User: How does a nanobody grip a largely helical surface where leucines and aromatic rings lie among charged side chains? It has to cover the greasy parts without stranding charges away from water. The target is the cyclic-phosphate processing Receiver domain-containing protein from Burkholderiaceae.

Target sequence: MQYRLFIDDLRDPASPDWVVARNSAAAIELLETQGCPVEISFDHDLGGADTAIPVVRRLIDLDLDAGGTFIPDDFHFTVHSANPVGRENILELLSRYLVFRVEQPGA

Starting nanobody: QLQLVESGGGLVQAGGSMRLSCAASGTGDFTYLGWHRQAPGKQRELVAKIHGGTPNYDDSVKGRFTISRDNTKNTVYLQMNSLKVEDTAVYYCAALEIDDTLQVYWGQGTQVTVSS

Predicted complex (target, then binder):
């Protein structure tokens, strides 16, 4: 089942087409039960000490466990966070992983 | 600063065995440790990896190669049995360190040559 995931503790997506996760645990549960969405829009700060970083880490872990096949080839992501350090961390972490994957086709 | 040093490569007859080692200098906590190889004129390909304590293998080496990790020495091994001429390649160790950013580390490679 293809879906698009919007991760934000407070805000709603502009369109009803998105599945919404309000914290990192909920987003991780969706990844584990529904597979990788075709698109993710990340906020970084998810209330209290919670952030989207554990979600990015779990996504990478799932892809590594699947030999580079959990994240689809046409996967796309954006970061809608106003926190510049948090935005950069998500961008760099996930983008560097995806570049590594393209250069080293997994089994 | 993390460095990966491969050892154990060389010349071996088909049907033989060889063990590769990759020692990581430093105190990095690795999410991924893997062996990759590049044969002449081919792209580098994954051979075997260990992630979260779980080994995974390319189909071409399943049942013949075994990856293992010694966490106390920060060392990963590749035991290669029943070697074939098509296993001839430069073998590279790779590690990923994942925290707030992703750090990718490569060894310089060790040649494995399987003669018929």
């Amino acid at each position: 089942m293809q879906y698009r995931l919007f991760i934000d503790d407070l805000r709603d997506p502009a369109s009803p087409d998105w599945v919404v996760a309000r914290n990192s645990a909920a987003a991780i549960e969706l990844l584990e039960t529904q597979g990788c969405p075709v698109e993710i829009s990340f906020d970084h700060d998810l209330g209290g000490a919670d952030t989207a970083i554990p979600v990015v880490r779990r996504l990478i872990d799932l892809d590594l466990d699947a030999g580079g096949t959990f994240i689809p080839d046409d996967f796309h992501f954006t970061v809608h966070s106003a926190n510049p350090v948090g935005r950069e961390n998500i961008l760099e972490l996930l983008s560097r992983y995806l570049v590594f994957r393209v250069e080293q086709p997994g089994a | 600063q993390l460095q990966l040093v491969e050892s154990g490569g060389g010349l071996v007859q088909a049907g033989g065995s060889m063990r590769l080692s990759c020692a990581a200098s430093g105190t990095g906590d690795f999410t991924y440790l893997g062996w990759h190889r590049q044969a002449p004129g081919k792209q580098r390909e994954l051979v075997a990896k260990i992630h979260g304590g779980t080994p995974n293998y390319d189909d071409s080496v399943k049942g013949r190669f075994t990856i293992s990790r010694d966490n106390t020495k920060n060392t990963v091994y590749l035991q290669m049995n029943s070697l074939k001429v098509e296993d001839t390649a430069v073998y590279y160790c790779a590690a990923l360190e994942i925290d707030d950013t992703l750090q990718v580390y490569w060894g310089q490679g060790t040649q494995v040559t399987v003669s018929s």

Advisor: The starting binder meets the target's hydrophobic Leu64 and Phe100 with its CDR1 and CDR3 loops, faces the acidic Asp61 and Asp65 with CDR2, and reaches the C-terminal tail with its framework. Numbering is sequential along each chain, not by an antibody scheme. All structures and binding outcomes here are a model's predictions, not measurements.

User: The first round combines T31D and T101S. What happens?

Advisor: Binder Thr31 has no stable partner, and Thr101 only grazes the target's Glu92 and Leu93. The pair is predicted to be neutral and is not kept. Asp31 finds no partner either, while Ser101 brushes target Leu93 and Arg96. Some contacts shift elsewhere, but both positions appear peripheral.

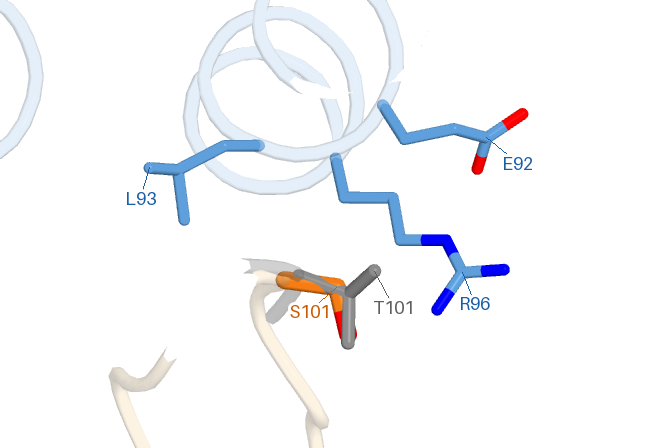
T101S beside target Glu92, Leu93 and Arg96, with the old side chain gray, the new one orange and target residues blue. In every panel, a dashed line is a polar contact in that particular model; the text goes by what most predictions agree on, which may be fewer bonds.

User: What about Y32T with D99E?

Advisor: Tyr32 in CDR1 rests against target Leu64 and Phe100, and Asp99 in CDR3 hydrogen-bonds through its backbone to target Arg57. This variant ranks far worse than the start, and the model cannot place it reliably. Threonine may be too small to replace the ring, although either substitution could be responsible.

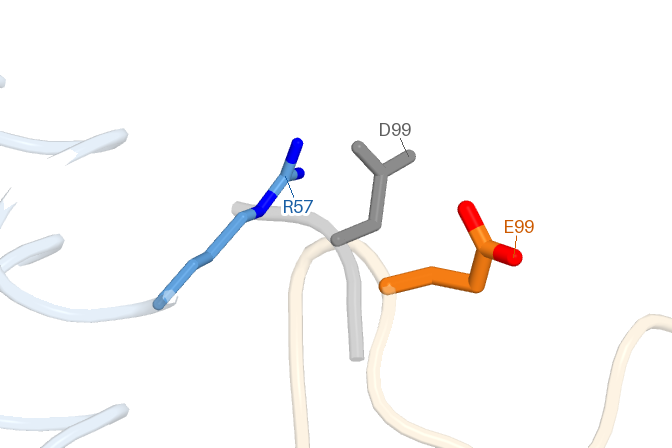
D99E near target Arg57.

User: And D100Q?

Advisor: Asp100 in CDR3 forms a salt bridge with target Arg57. The substitution scores level with the start, which stays in place. Gln100 only skims that arginine, while binder Leu102 picks up target Leu93. The salt bridge seems dispensable, perhaps because water competes for both charges.

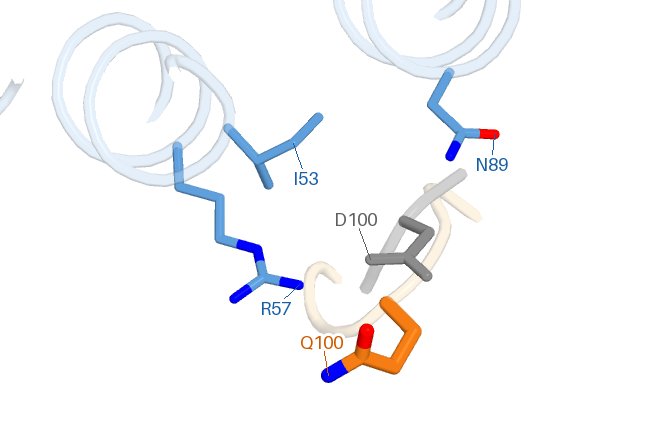
D100Q with target Ile53, Arg57 and Asn89.

User: How do D99T and V104A fare together?

Advisor: Binder Asp99 has its backbone bond to target Arg57, and Val104, also in CDR3, leans on target Phe100. The pair ranks better and becomes the best design so far. Thr99 and Ala104 preserve both interactions, while binder Leu46 loses target Ala107. These contacts do not explain the gain, and neither substitution can be credited alone.

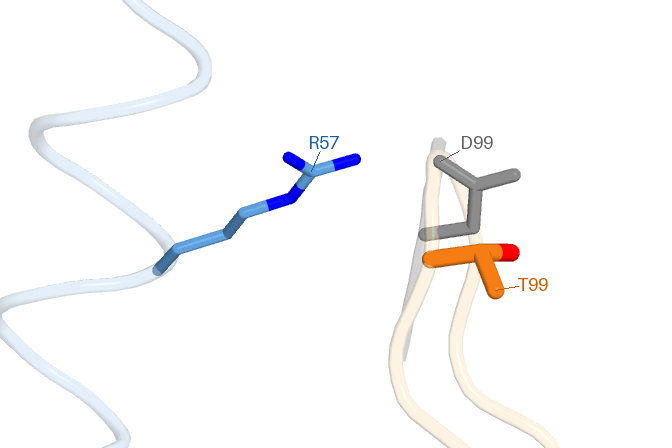
D99T beside target Arg57.

User: What does Y32W do on that background?

Advisor: The binder's tyrosine spans target Leu64 and Phe100. With tryptophan, the design is less likely to bind, by the model. Trp32 retains only the contact with Leu64, suggesting that the larger ring cannot settle against both partners.

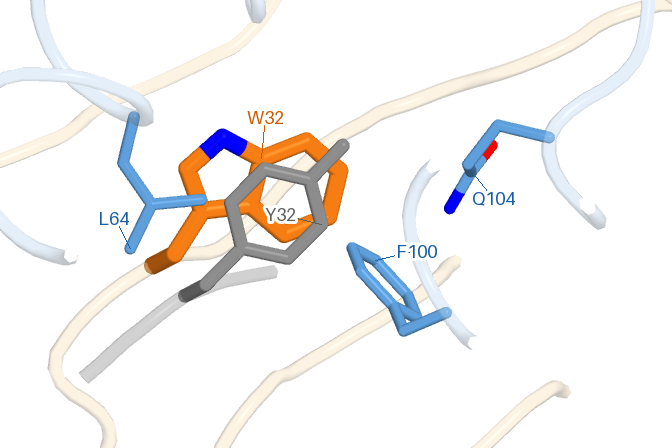
Y32W with target Leu64, Phe100 and Gln104.

User: What comes of L96D plus D100Y?

Advisor: Leu96 in CDR3 nestles against target Leu64, Tyr97 and Phe100, while binder Asp100 now makes only glancing contact with target Arg57, Asn89 and Leu93. The variant scores far below the best design so far, and no dependable binding arrangement emerges. Burying a carboxylate among hydrophobic groups is a plausible cause, though the new tyrosine may contribute.

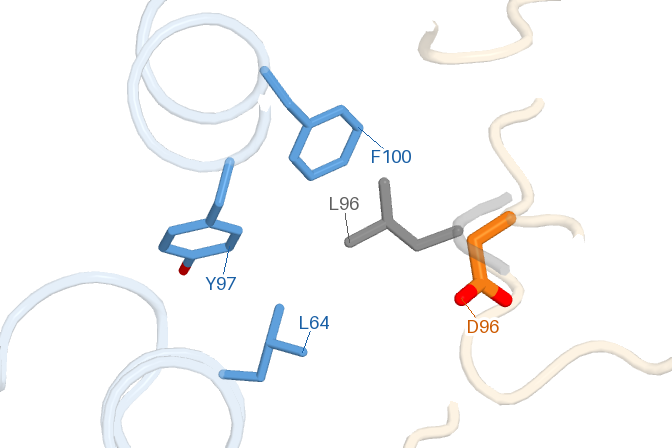
L96D laid onto the earlier design's pose, with target Leu64, Tyr97 and Phe100.

User: How about T99I?

Advisor: Binder Thr99 bonds to target Arg57 through its backbone. Isoleucine is predicted to be deleterious, so threonine stays. The bond survives, leaving no explanation in the contacts; a small polar side chain may simply suit this part of the loop.

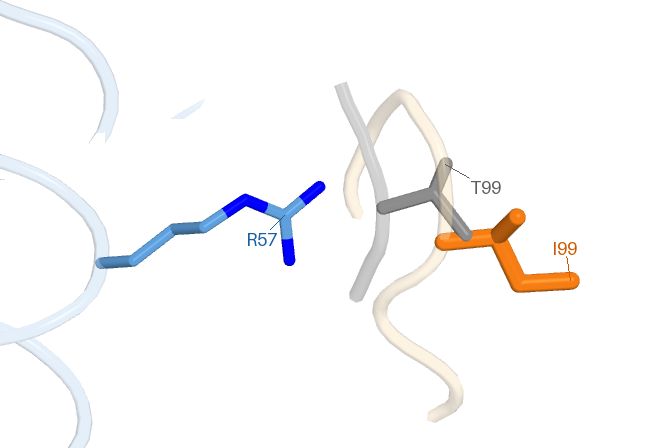
T99I next to target Arg57.

User: And its neighbour, I98L?

Advisor: Binder Ile98 lightly touches target Arg57, Ile60, Leu64 and Leu93. The leucine version ranks worse. It settles against Arg57, so moving the branch point may draw the side chain away from the target's hydrophobic residues.

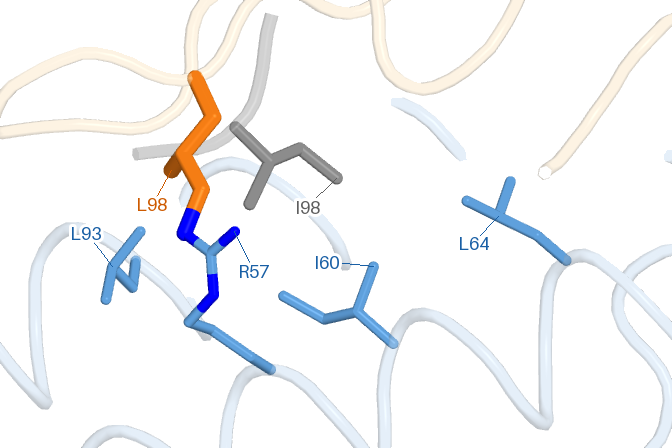
I98L among target Arg57, Ile60, Leu64 and Leu93.

User: What happens with G52R in CDR2?

Advisor: Binder Gly52 has no lasting contact with the target. The substitution scores above the best design so far and is carried forward. Arg52 lies against target Asp61 and forms a salt bridge with it. A polar side chain at this acidic edge may help, or replacing glycine may steady the loop; the charge itself need not be the cause.

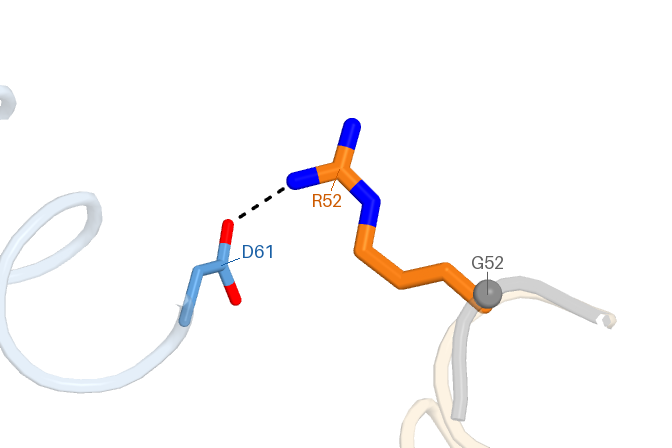
G52R beside target Asp61.

User: Then what does R52N do?

Advisor: It removes the binder arginine paired with target Asp61. The result ranks about the same, and Arg52 is retained. Asn52 scarcely reaches Asp61, and a salt bridge from binder Asp100 to target Arg57 also drops out. Positive charge therefore appears unnecessary at position 52.

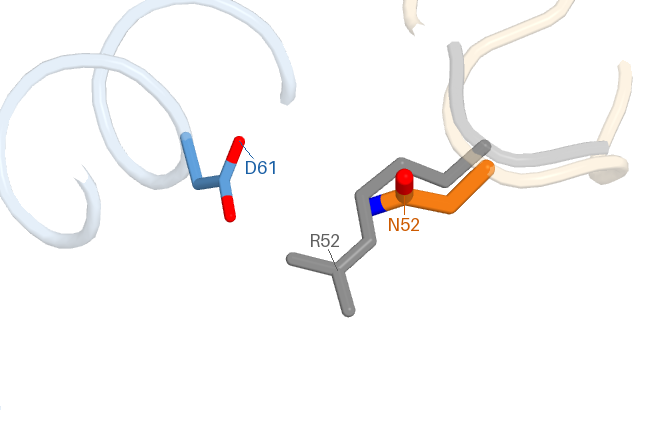
R52N beside target Asp61.

User: What is the prediction for L102W?

Advisor: Leu102 in CDR3 sits against the target helix bearing Leu93, Arg96 and Tyr97. Tryptophan makes the design far less likely to bind, by the model, and leaves its placement uncertain. The fused rings are probably too bulky or awkwardly shaped for this space.

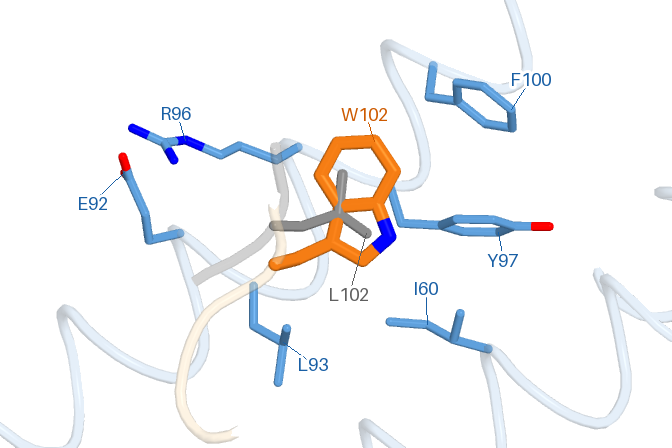
L102W with target Leu93, Arg96, Tyr97 and Phe100 among its neighbours.

User: And L102F?

Advisor: This replaces the same leucine against target Leu93, Arg96 and Tyr97. It ranks far better, giving a new best design so far. Phe102 keeps those partners and adds target Phe100, so a single flat ring seems to fill space that leucine leaves open. The binder's framework also gains hydrogen bonds, from His36 to target Gln104 and from Gln43 to the backbone of target Glu103. Among the losses, binder Tyr32 leaves target Phe100, and Arg52 gives up its salt bridge to target Asp61.

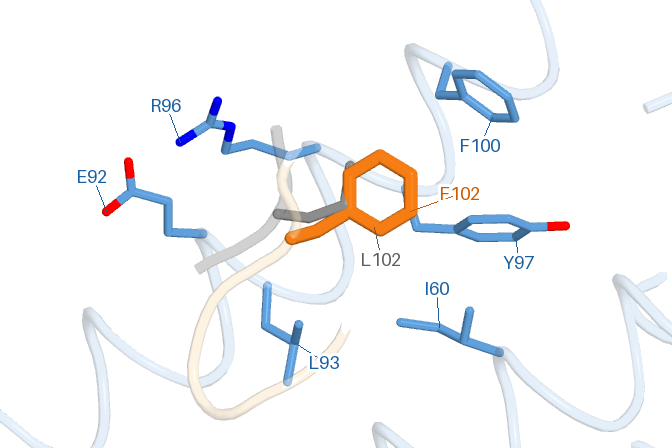
L102F with target residues including Leu93, Arg96, Tyr97 and Phe100.

User: How does L96I compare with that design?

Advisor: Binder Leu96 bridges target Leu64 and Phe100. Its isomer scores far below it. Ile96 touches the same residues, but the framework hydrogen bonds from His36 and Gln43 disappear, even as the Arg52 salt bridge to target Asp61 returns. Branching next to the backbone may alter how the whole binder sits.

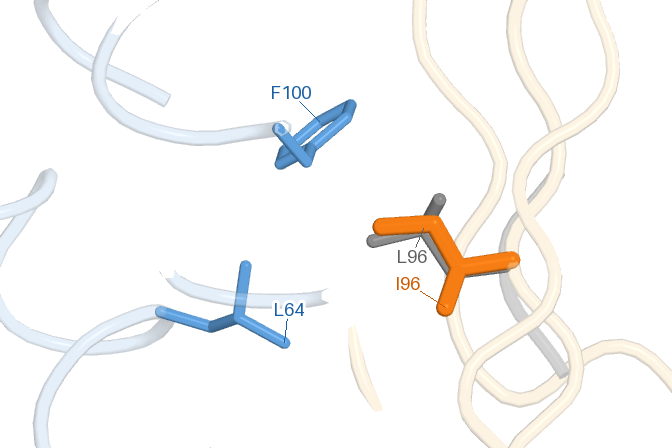
L96I with target Leu64 and Phe100.

User: What about L96V together with D100N?

Advisor: Binder Leu96 again starts against target Leu64 and Phe100, while Asp100 skirts target Ile53, Asn89 and Leu93. The pair is predicted to be strongly deleterious. Val96 loses Leu64 and the same framework bonds go, although Asn100 gains a hydrogen bond to target Arg57. Valine's shorter reach is a suspect, but this round cannot separate the substitutions.

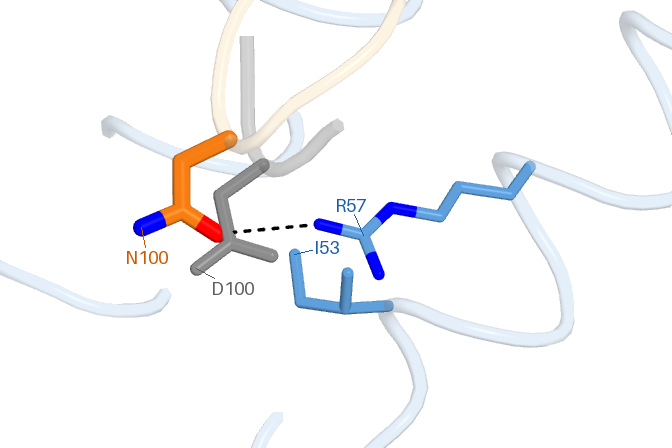
D100N near target Ile53 and Arg57.

User: What follows from H51K and F102E?

Advisor: His51 in CDR2 hydrogen-bonds to target Asp61 and Asp65 and touches Leu64. Binder Phe102 covers target Leu93, Arg96, Tyr97 and Phe100. The variant ranks far worse, with no trustworthy model of the complex. Glutamate probably suits that largely hydrophobic patch poorly, and lysine may miss histidine's bonding geometry, but their shares are unknown.

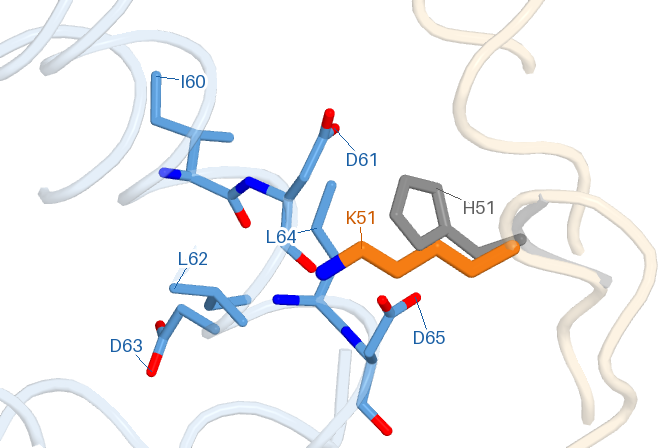
H51K laid onto the earlier design's pose, with target residues including Asp61, Leu64 and Asp65.

User: And L96V by itself?

Advisor: Only the binder leucine spanning target Leu64 and Phe100 changes. The design is much less likely to bind, by the model. Val96 holds only Phe100, and the binder shifts, trading the His36 and Gln43 hydrogen bonds for bonds from its Arg44 and Lys49 to the target backbone. Valine alone thus suffices for a large drop, plausibly because it is short and branches early, like isoleucine in the latter respect.

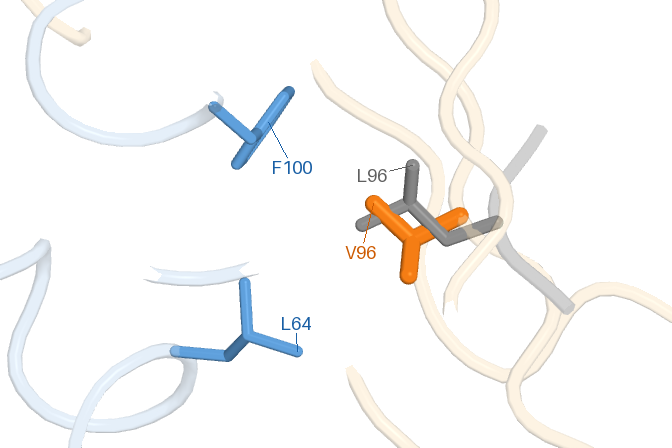
L96V with target Leu64 and Phe100.

User: What does T101S do alone?

Advisor: Binder Thr101 makes faint contact with target Leu93. Serine scores about level and is not adopted. It keeps that light touch, suggesting that threonine's methyl group contributes little.

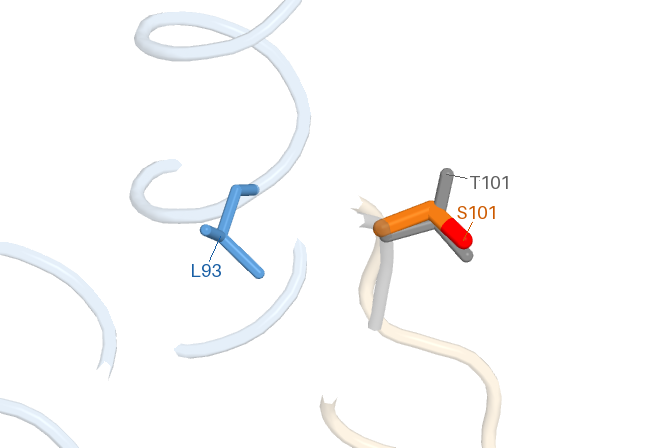
T101S near target Leu93.

User: How do Y32W and L96V behave in combination?

Advisor: Binder Tyr32 now rests on target Leu64, and Leu96 on both Leu64 and Phe100. The combination scores far below the best design so far. Trp32 contacts Leu64 and Val96 only Phe100, while binder Gln43 and Lys49 lose hydrogen bonds to the target backbone. Despite some contacts gained elsewhere, a larger ring apparently cannot compensate for the shortened side chain.

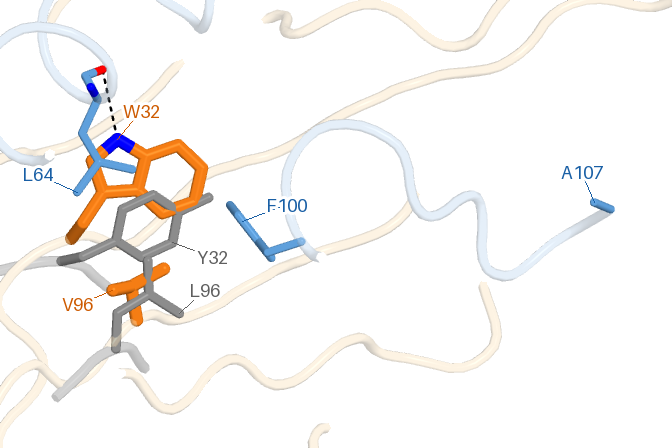
Y32W and L96V with target Leu64, Phe100 and Ala107.

User: What about A104F?

Advisor: Binder Ala104 sets its methyl group against target Phe100. Phenylalanine is predicted to be highly deleterious, and the model finds no convincing way to dock the variant. There is probably too little room for a ring where alanine and valine both fit.

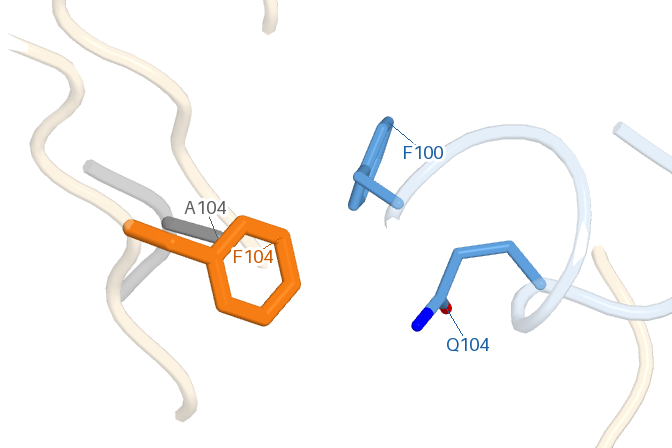
A104F beside target Phe100 and Gln104.

User: Which design comes out on top, and what does this target want from a binder?

Advisor: The overall best carries G52R, D99T, L102F and V104A. It ranks far better than the start and has a confidently predicted interface.

Final sequence: QLQLVESGGGLVQAGGSMRLSCAASGTGDFTYLGWHRQAPGKQRELVAKIHRGTPNYDDSVKGRFTISRDNTKNTVYLQMNSLKVEDTAVYYCAALEITDTFQAYWGQGTQVTVSS

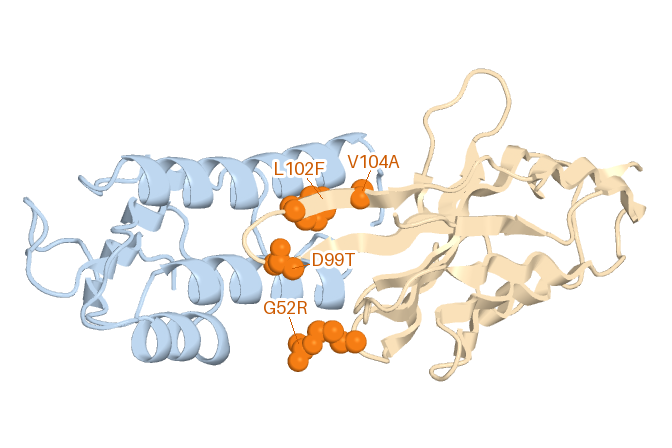
The whole final complex, with the target pale blue, the binder pale orange and the side chains that differ from the start as orange spheres.

The predictions favor a closely fitted hydrophobic centre. On the binder, that means leucine at 96 across target Leu64 and Phe100, and phenylalanine at 102 against target Leu93, Arg96, Tyr97 and Phe100. Around these, they favor tyrosine at 32, isoleucine at 98, threonine over isoleucine at 99, and a small residue at 104.

Polar contacts line the modelled rim. Binder His51 bonds to target Asp61 and Asp65, and binder Arg52 ends up paired with Asp65, though close to the like charge of target Arg58; asparagine serves about equally where tried. The framework's His36, Gln43, Arg44 and Leu46 hold the target's C-terminal end, but no substitution tests them. Binder positions 31, 100 and 101 tolerate modest polar changes.

The predictions argue against isoleucine or valine at binder position 96, tryptophan at 32 or 102, and phenylalanine at 104. Acidic residues at 96 or 102 also look unfavorable, although that evidence comes only from paired substitutions.